Client: What is the target, and where does the binder sit?

Consultant: It is the N-terminal Rossmann domain of ketol-acid reductoisomerase from Corynebacterium glutamicum, an enzyme of branched-chain amino acid synthesis. The site spans helices, strands and loops, mixing hydrophobic patches with charged side chains.

Client: The target sequence is: IELLYDADADLSLIQGRKVAIVGYGSQGHAHSQNLRDSGVEVVIGLREGSKSAEKAKEAGFEVKTTAEAAAWADVIMLLAPDTSQAEIFTNDIEPNLNAGDALLFGHGLNIHFDLIKPADDIIVGMVAPKGPGHLVRRQFVDGKGVPCLIAVDQDPTGTAQALTLSYAAAIGGARAGVIPT

The starting design, a 64-residue minibinder, is: NLYREYRKKKTREYFKLYRENREKVAEQFKKQGNEDLLPEIDKAEEKDEEIADLIGFFAKLAFA

This is the structural model for those sequences.
């Protein structure tokens, strides 16, 4: 089993991207706060009227609608509830994707079942911390991490594994170990 | 749905594997510098899918 650590990651890859986190729940708050602490430009994408918007704003994030966030970002991490992800993709994300953008998921459901299929010129991958969001955040603040799995489903640029590893490092996963799957 | 049942089954399996092999799995956490996560696992409810995933990560390493 291959384990990757901070020394294997190029943090500058994700630091050079505009990242939208779609969803501000347990994982969403952990991803967004850890990315920001790692020097990544982050906005939160939420539907209008979302109860999470106040919490994200209180944490200091700019909150956009999902469509606005997707148009702004070149990396989108879709952490909305699984049952909503296909609708959110079709209505809000897909129309706003550009060639070379990355669409990332927090677990393997979509990749395993091919539930969401962006155009061929979009990076598709997964960064999955293997632990609850509060541990992902707390471990990071303590200078530690929660291990991650990463996966690449679609790689039009030949750069997707490096990018997903960079993201995993930025949320602290490469402190604890990253397994490419 | 089938995915939810799969997740519940894996959760039970990982907690059982941890209880039956605690020393070996805990040694893997220590070997990788993650010993401080062990109290979080020990106090978790056995329906906690995210803690089960953490167990599974290190169990795969311990039994590889």
């Amino acid at each position: 089993i291959e384990l990757l650590y901070d020394a294997d990651a190029d943090l500058s890859l994700i630091q050079g991207r505009k990242v939208a986190i779609v969803g501000y729940g347990s994982q969403g708050h952990a991803h967004s706060q850890n990315l920001r602490d790692s020097g990544v430009e982050v906005v939160i994408g939420l539907r209008e009227g979302s109860k999470s918007a106040e919490k994200a704003k209180e944490a200091g994030f700019e909150v956009k609608t999902t469509a606005e966030a997707a148009a702004w970002a070149d990396v989108i991490m879709l952490l909305a509830p699984d049952t909503s992800q296909a609708e959110i993709f079709t209505n809000d994300i897909e129309p706003n994707l550009n060639a070379g953008d990355a669409l990332l998921f927090g677990h393997g459901l979509n990749i395993h079942f091919d539930l969401i299929k962006p155009a061929d010129d979009i990076i598709v991958g997964m960064v999955a911390p293997k632990g609850p969001g509060h541990l992902v955040r707390r471990q990071f603040v303590d200078g530690k991490g929660v291990p991650c799995l990463i996966a690449v489903d679609q790689d039009p640029t030949g750069t997707a594994q490096a990018l997903t590893l960079s993201y995993a490092a930025a949320i602290g996963g490469a402190r604890a170990g990253v397994i490419p799957t | 749905n089938l995915y939810r049942e799969y997740r519940k089954k894996k959760t039970r399996e990982y907690f059982k594997l941890y209880r039956e092999n605690r020393e070996k799995v805990a040694e893997q956490f220590k070997k990788q510098g993650n010993e401080d996560l062990l109290p979080e696992i020990d106090k978790a409810e056995e329906k906690d899918e995210e803690i089960a995933d953490l167990i599974g990560f290190f169990a795969k390493l311990a039994f590889a």

How do they fit together?

Consultant: The binder's third helix lies along target Lys130, Pro132 and Pro147, reaching Ile1 and Leu3. Its second helix faces target Arg138, Gln139 and Lys144, and its first meets target Tyr5. Every structure and binding outcome here comes from a prediction model, not from measurement.

Client: What does Gln32His do in the binder's first helix?

Consultant: It comes out far ahead in the prediction and becomes the running best. Glutamine hydrogen-bonds to target Tyr5; histidine keeps that bond and also packs against the tyrosine. Binder Asn34 gains a hydrogen bond to the backbone of target Gly145, while binder Glu40 leaves target Leu135. A flat, polar ring plausibly suits this spot, though the benefit may be indirect.

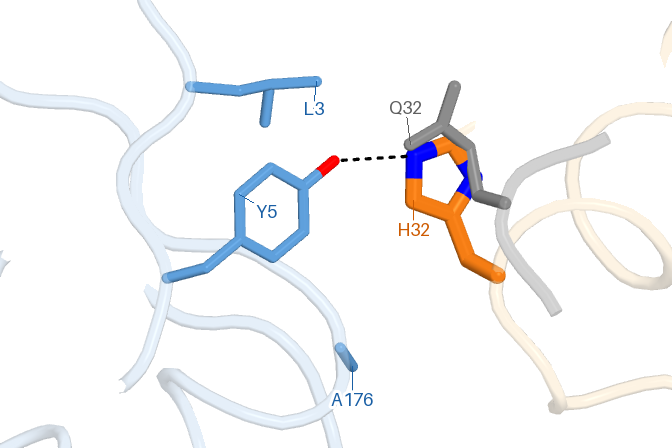
Gln32His near target Leu3, Tyr5 and Ala176, with the old side chain gray, the new one orange and target residues blue. Here and below, any dashes link polar atoms that lie close in one sampled model; only those that persist from model to model count as bonds in the text.

Client: With His32 in place, what about Lys9Glu in the same helix?

Consultant: It is predicted to be neutral, and is not kept. Neither side chain makes steady contact with the target, which may be why reversing the charge matters so little. Binder Glu40 returns to target Leu135 without evident benefit.

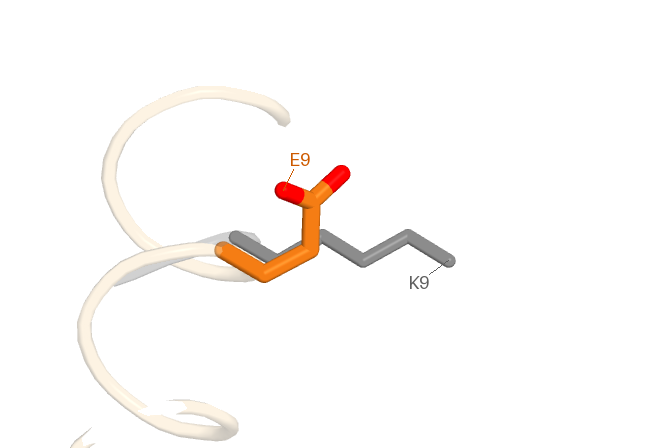
Lys9Glu, with no target residue near enough to draw.

Client: And Phe57Met/Leu61Gln in the third helix?

Consultant: That variant is expected to be a much weaker binder. Phe57 packs against target Leu3, Lys130, Pro147, Leu149 and Ile179; methionine trades Leu3 for Cys148. Leu61 covers target Ile1 and Leu3, but glutamine retains only Ile1. Binder His32 also shifts from target Tyr5 to Leu3, and Asn34 bonds to target Ala176 instead of Gly145. A flexible chain and a polar amide probably cover this hydrophobic patch less well, but their effects cannot be separated.

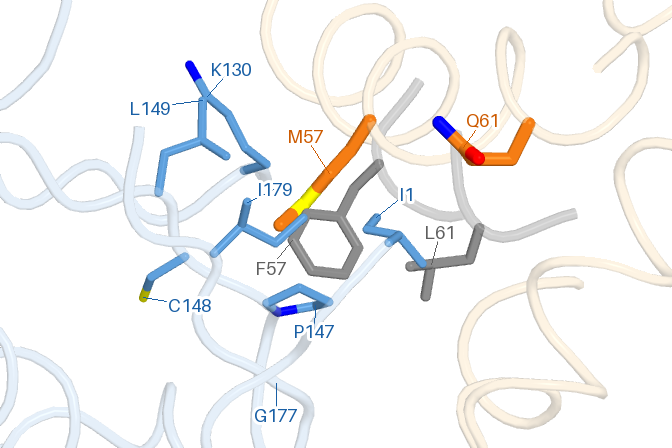
Phe57Met/Leu61Gln with target Ile1, Lys130, Pro147, Leu149 and Ile179.

Client: How does Thr11Ser/Ala59Leu fare?

Consultant: It comes out about level in the prediction, so the running best stands. These positions, in the first and third helices, have no steady target contact before or after. The added leucine apparently finds nothing on the target to cover.

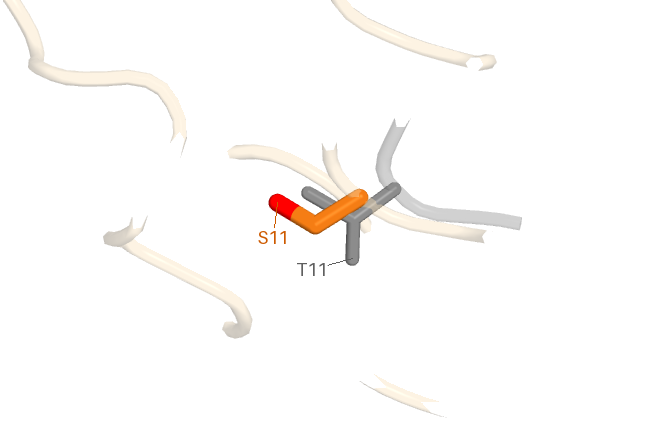
Thr11Ser, with no target residue within drawing distance.

Client: What happens with His32Tyr/Asn34Leu?

Consultant: The pair is expected to hurt badly. Tyrosine packs on target Leu3, giving up histidine's hydrogen bond and packing with Tyr5. Leucine, in the second helix, touches target Ala176, but its side chain cannot reproduce asparagine's bond to Gly145. Binder Asp36 also loses its bond to target Gln139, and Leu54 leaves target Pro147. Exchanging directional bonds for hydrophobic contact may unsettle the wider interface.

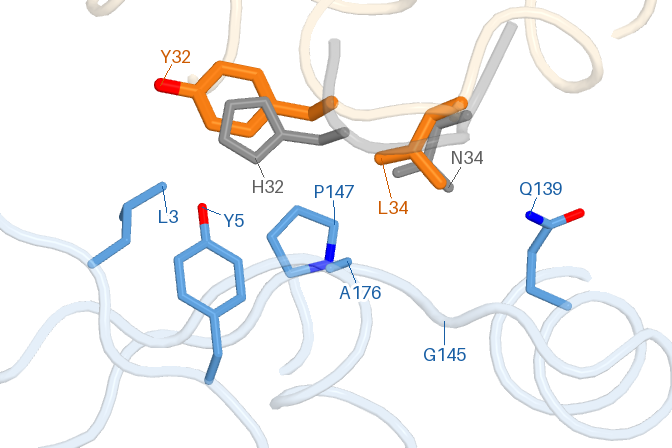
His32Tyr/Asn34Leu with target Leu3, Tyr5, Gly145 and Ala176.

Client: What about Asp36Ile, also in the second helix?

Consultant: It is predicted to be strongly deleterious. Aspartate hydrogen-bonds to target Gln139 and forms a salt bridge with Lys144, while isoleucine only grazes Gln139. The mutation does remove a negative charge near target Asp142, but the lost polar interactions seem to matter far more.

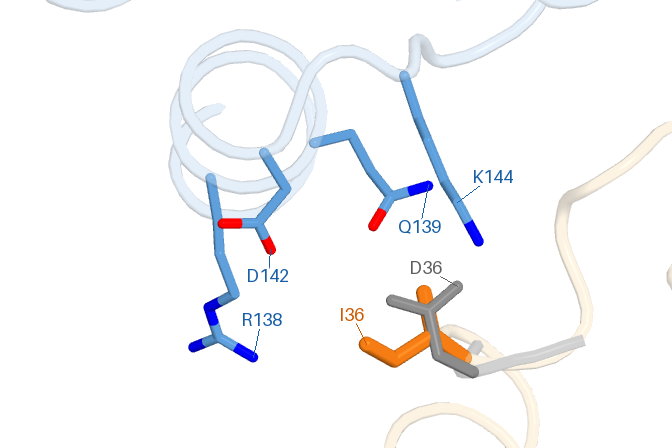
Asp36Ile with target Arg138, Gln139, Asp142 and Lys144.

Client: And Gly33Ser/Phe57Ala?

Consultant: This falls far behind in the prediction. Gly33, in the loop after the first helix, brushes target Lys144; serine has no steady contact. Alanine at 57 keeps only target Lys130, abandoning Leu3, Pro147, Leu149 and Ile179. Binder Asn34 also loses its bond to target Gly145. Uncovering that hydrophobic surface is a likely cost, although the loop change may contribute.

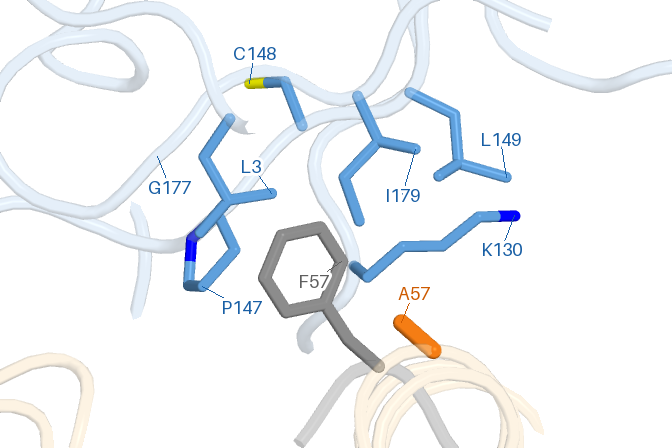
Phe57Ala with target Leu3, Lys130, Pro147, Leu149 and Ile179.

Client: What is the outlook for Leu37Asp/Phe57Leu?

Consultant: A much weaker binder is expected. The prediction cannot place it reliably on the target, so there are no new contacts to read. In the running best, second-helix Leu37 rests against target Leu135 and Gln139. Aspartate would bring charge to that partly hydrophobic spot, while leucine at 57 offers less surface than phenylalanine. Either could be responsible.

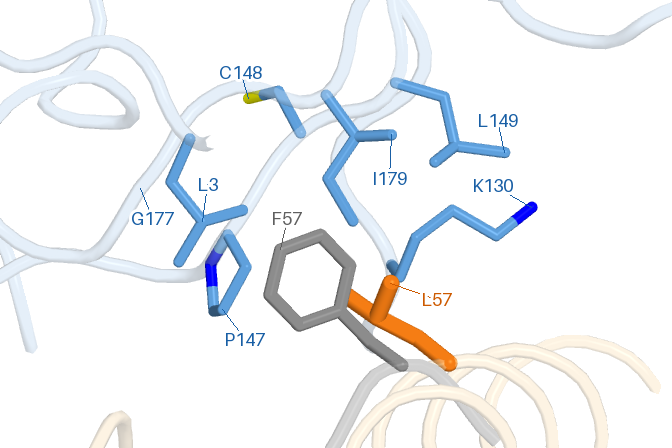
Phe57Leu with target Leu3, Lys130, Pro147, Leu149 and Ile179.

Client: How about Tyr3Phe/Glu50Gln, in the first and third helices?

Consultant: Together they are expected to hurt considerably. Binder Tyr3 packs against target Leu109 and Phe113, whereas phenylalanine holds only Leu109. Glutamine at 50 touches target Pro132 just as glutamate does, and binder Asn34 loses its Gly145 bond. The missing hydroxyl or charge may matter, but these modest contact changes do not fully explain so large a drop.

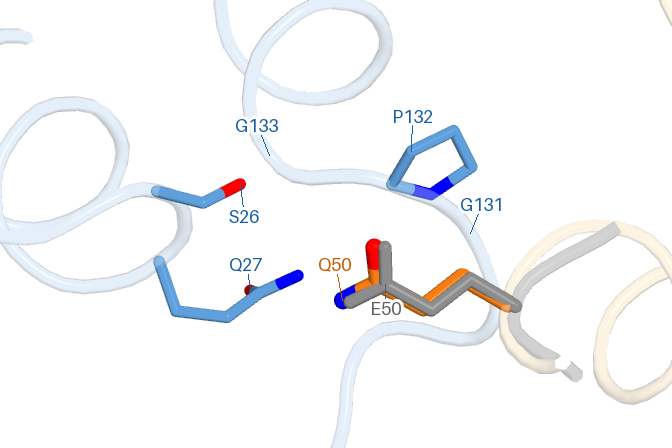
Glu50Gln with target Ser26, Gln27 and Pro132.

Client: What does Leu54Arg do in the third helix?

Consultant: It is predicted to be highly deleterious, leaving no dependable bound arrangement. Leucine sits against target Lys130 and Pro147, and both the lysine's hydrocarbon stretch and the proline ring can accept nonpolar packing. A long, positive side chain probably fits poorly there, especially beside another positive charge.

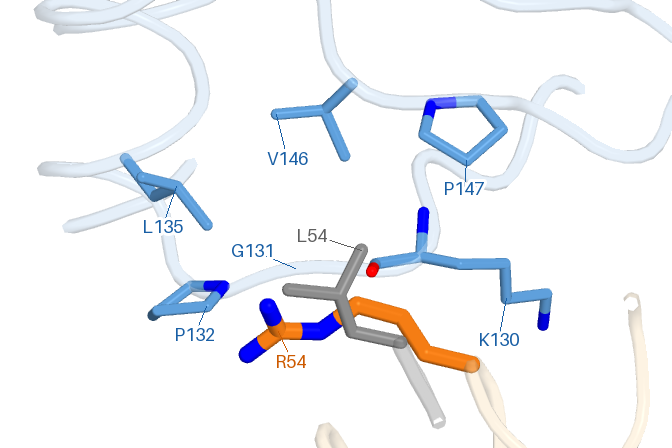
Leu54Arg with target Lys130, Pro132, Val146 and Pro147.

Client: And Tyr3Gln/Leu37Gln?

Consultant: The prediction puts it well behind the running best. Glutamine at binder position 3 touches target Ile111 in place of Leu109 and Phe113. Glutamine at 37 still reaches target Leu135 and Gln139, but with a more polar surface. Both mutations reduce hydrophobic character, a plausible shared cost; keeping the same neighbours need not mean packing equally well.

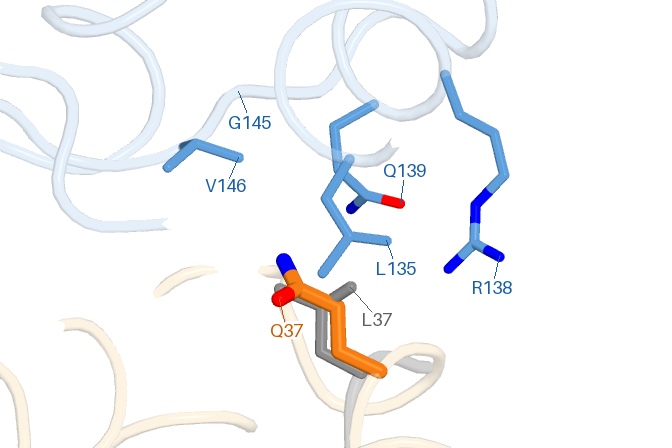
Leu37Gln with target Leu135, Arg138 and Gln139.

Client: What about Gly33Leu in the loop?

Consultant: It is expected to be a far weaker binder, and its position on the target is uncertain. Glycine only brushes target Lys144, so lost contact explains little. Glycine can adopt backbone angles that are unfavorable for other residues, and the turn into the second helix may need that freedom.

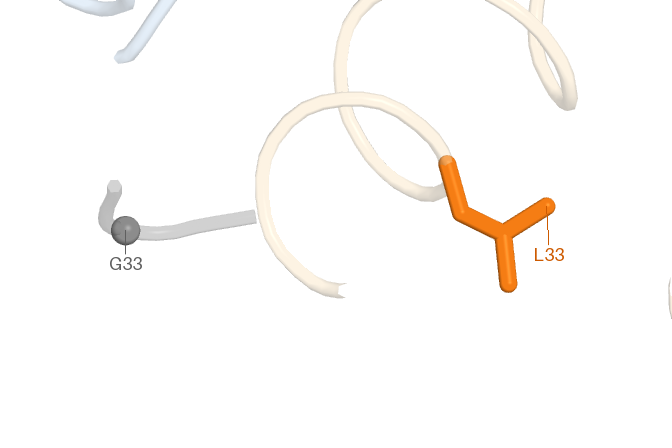
Gly33Leu laid onto the earlier design's pose, with no target residue close enough to draw.

Client: How does Thr11Ile/Leu54Phe compare?

Consultant: It comes out far behind in the prediction. Position 11 stays clear of the target. Phenylalanine at 54 keeps target Lys130 and adds Gly131, Pro132 and Val146, but loses Pro147. Meanwhile binder His32 leaves target Tyr5, and Asp36 stops packing on target Lys144. The ring may be too bulky to sit as leucine does, though an effect of isoleucine on the binder's fold is possible.

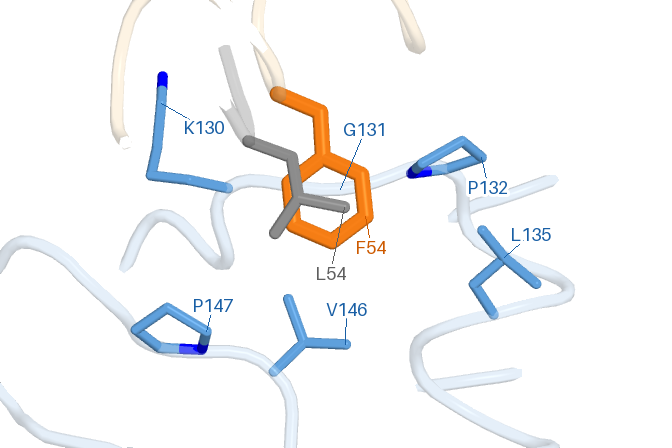
Leu54Phe with target Lys130, Gly131, Pro132, Val146 and Pro147.

Client: What happens with His32Arg?

Consultant: It is predicted to be neutral, so histidine stays. Arginine keeps the hydrogen bond to target Tyr5 without the packing, and binder Glu40 regains target Leu135. A ring therefore seems unnecessary here. The starting glutamine makes that bond too, so the contacts leave its poorer showing unexplained.

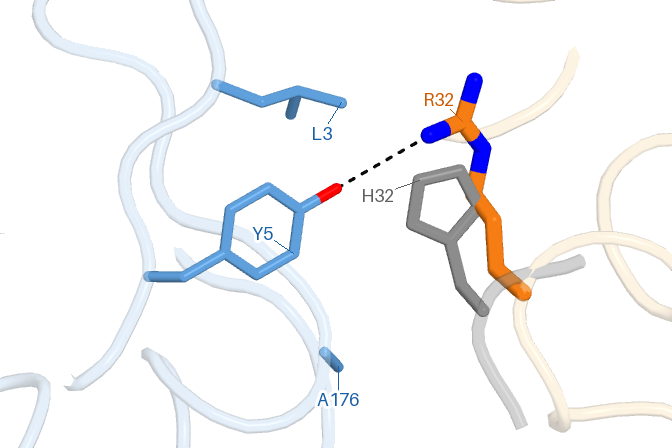
His32Arg with target Leu3, Tyr5 and Ala176.

Client: And Tyr3Ser/Leu37Phe?

Consultant: That combination is predicted to be very deleterious. Serine loses the tyrosine's hold on target Leu109 and Phe113. Phenylalanine at 37 keeps target Gln139 but swaps Leu135 for Val146, and nearby binder Asn34 and Asp36 lose their bonds to target Gly145 and Gln139. The likely causes are too little side chain at 3, too much at 37, or both.

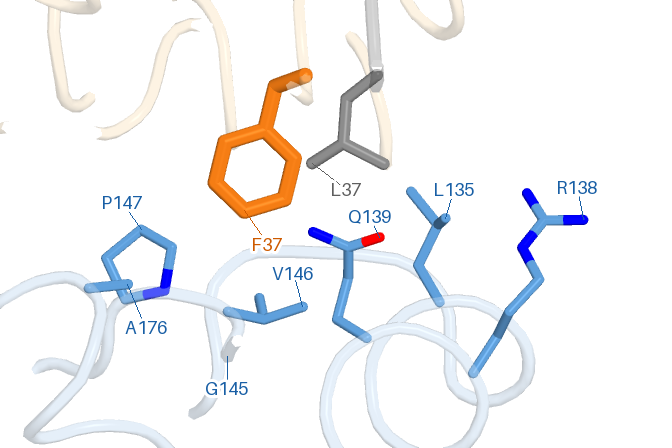
Leu37Phe with target Leu135, Gln139, Gly145 and Val146.

Client: What about Ile41Val/Phe58Tyr, in the second and third helices?

Consultant: It is expected to be a stronger binder and becomes the running best. Neither side chain at 41 steadily touches the target, and tyrosine at 58 packs on target Pro147 as phenylalanine does. Binder His32 loses its contacts with target Tyr5, while Asp36 stops packing on target Lys144 but keeps the salt bridge. The contacts do not explain the gain, and neither mutation can be credited alone.

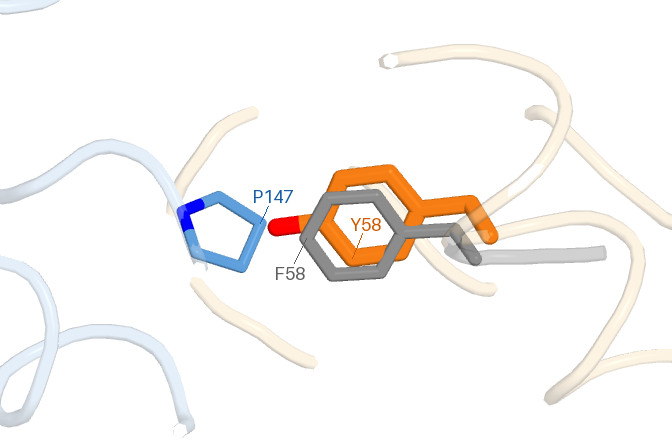
Phe58Tyr with target Pro147.

Client: Which design is best overall?

Consultant: The one carrying Gln32His/Ile41Val/Phe58Tyr, which comes out far ahead of the start in the prediction, with a confidently modelled interface.

Its sequence is: NLYREYRKKKTREYFKLYRENREKVAEQFKKHGNEDLLPEVDKAEEKDEEIADLIGFYAKLAFA

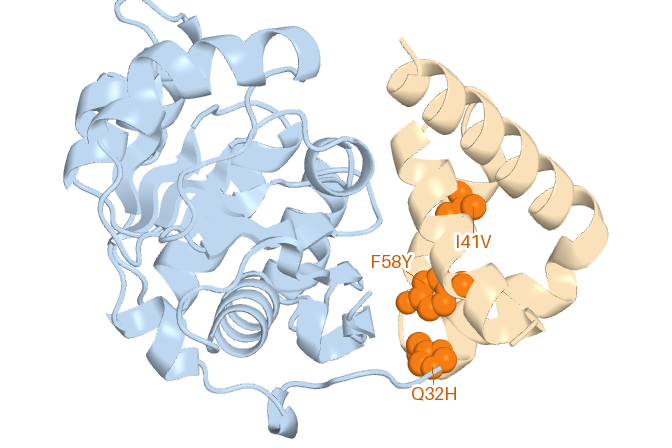
The final complex, with the target pale blue, the binder pale orange and side chains that differ from the start as orange spheres.

Client: So what does this target want from a binder?

Consultant: The predictions favor hydrophobic side chains of matched size. On the binder's third helix, that means Leu54 against target Lys130 and Pro147, Phe57 over Pro147, Leu149 and Ile179, an aromatic ring at 58 against Pro147, and Leu61 over Ile1 and Leu3. Elsewhere, binder Leu37 covers target Leu135, and binder Tyr3 packs on target Leu109 and Phe113 while hydrogen-bonding to His107. Support for most of these comes from paired mutations.

They also favor polar partners, most clearly binder Asp36 for target Gln139 and Lys144. In the final model, binder Asn34 bonds to target Gln139 and Gly145, Glu40 to His134 and Arg138, and Glu50 to Gln27. Histidine or arginine is preferred over glutamine at binder position 32, although the Tyr5 contact appears dispensable, and glycine is preferred at 33.

The predictions argue against positive charge at binder position 54, a hydrophobic replacement for Asp36 and bulk at 33. With less certainty, they disfavor shrinking Tyr3 or Phe57, making 37 or 61 polar, and enlarging Leu37 or Leu54 into aromatic rings.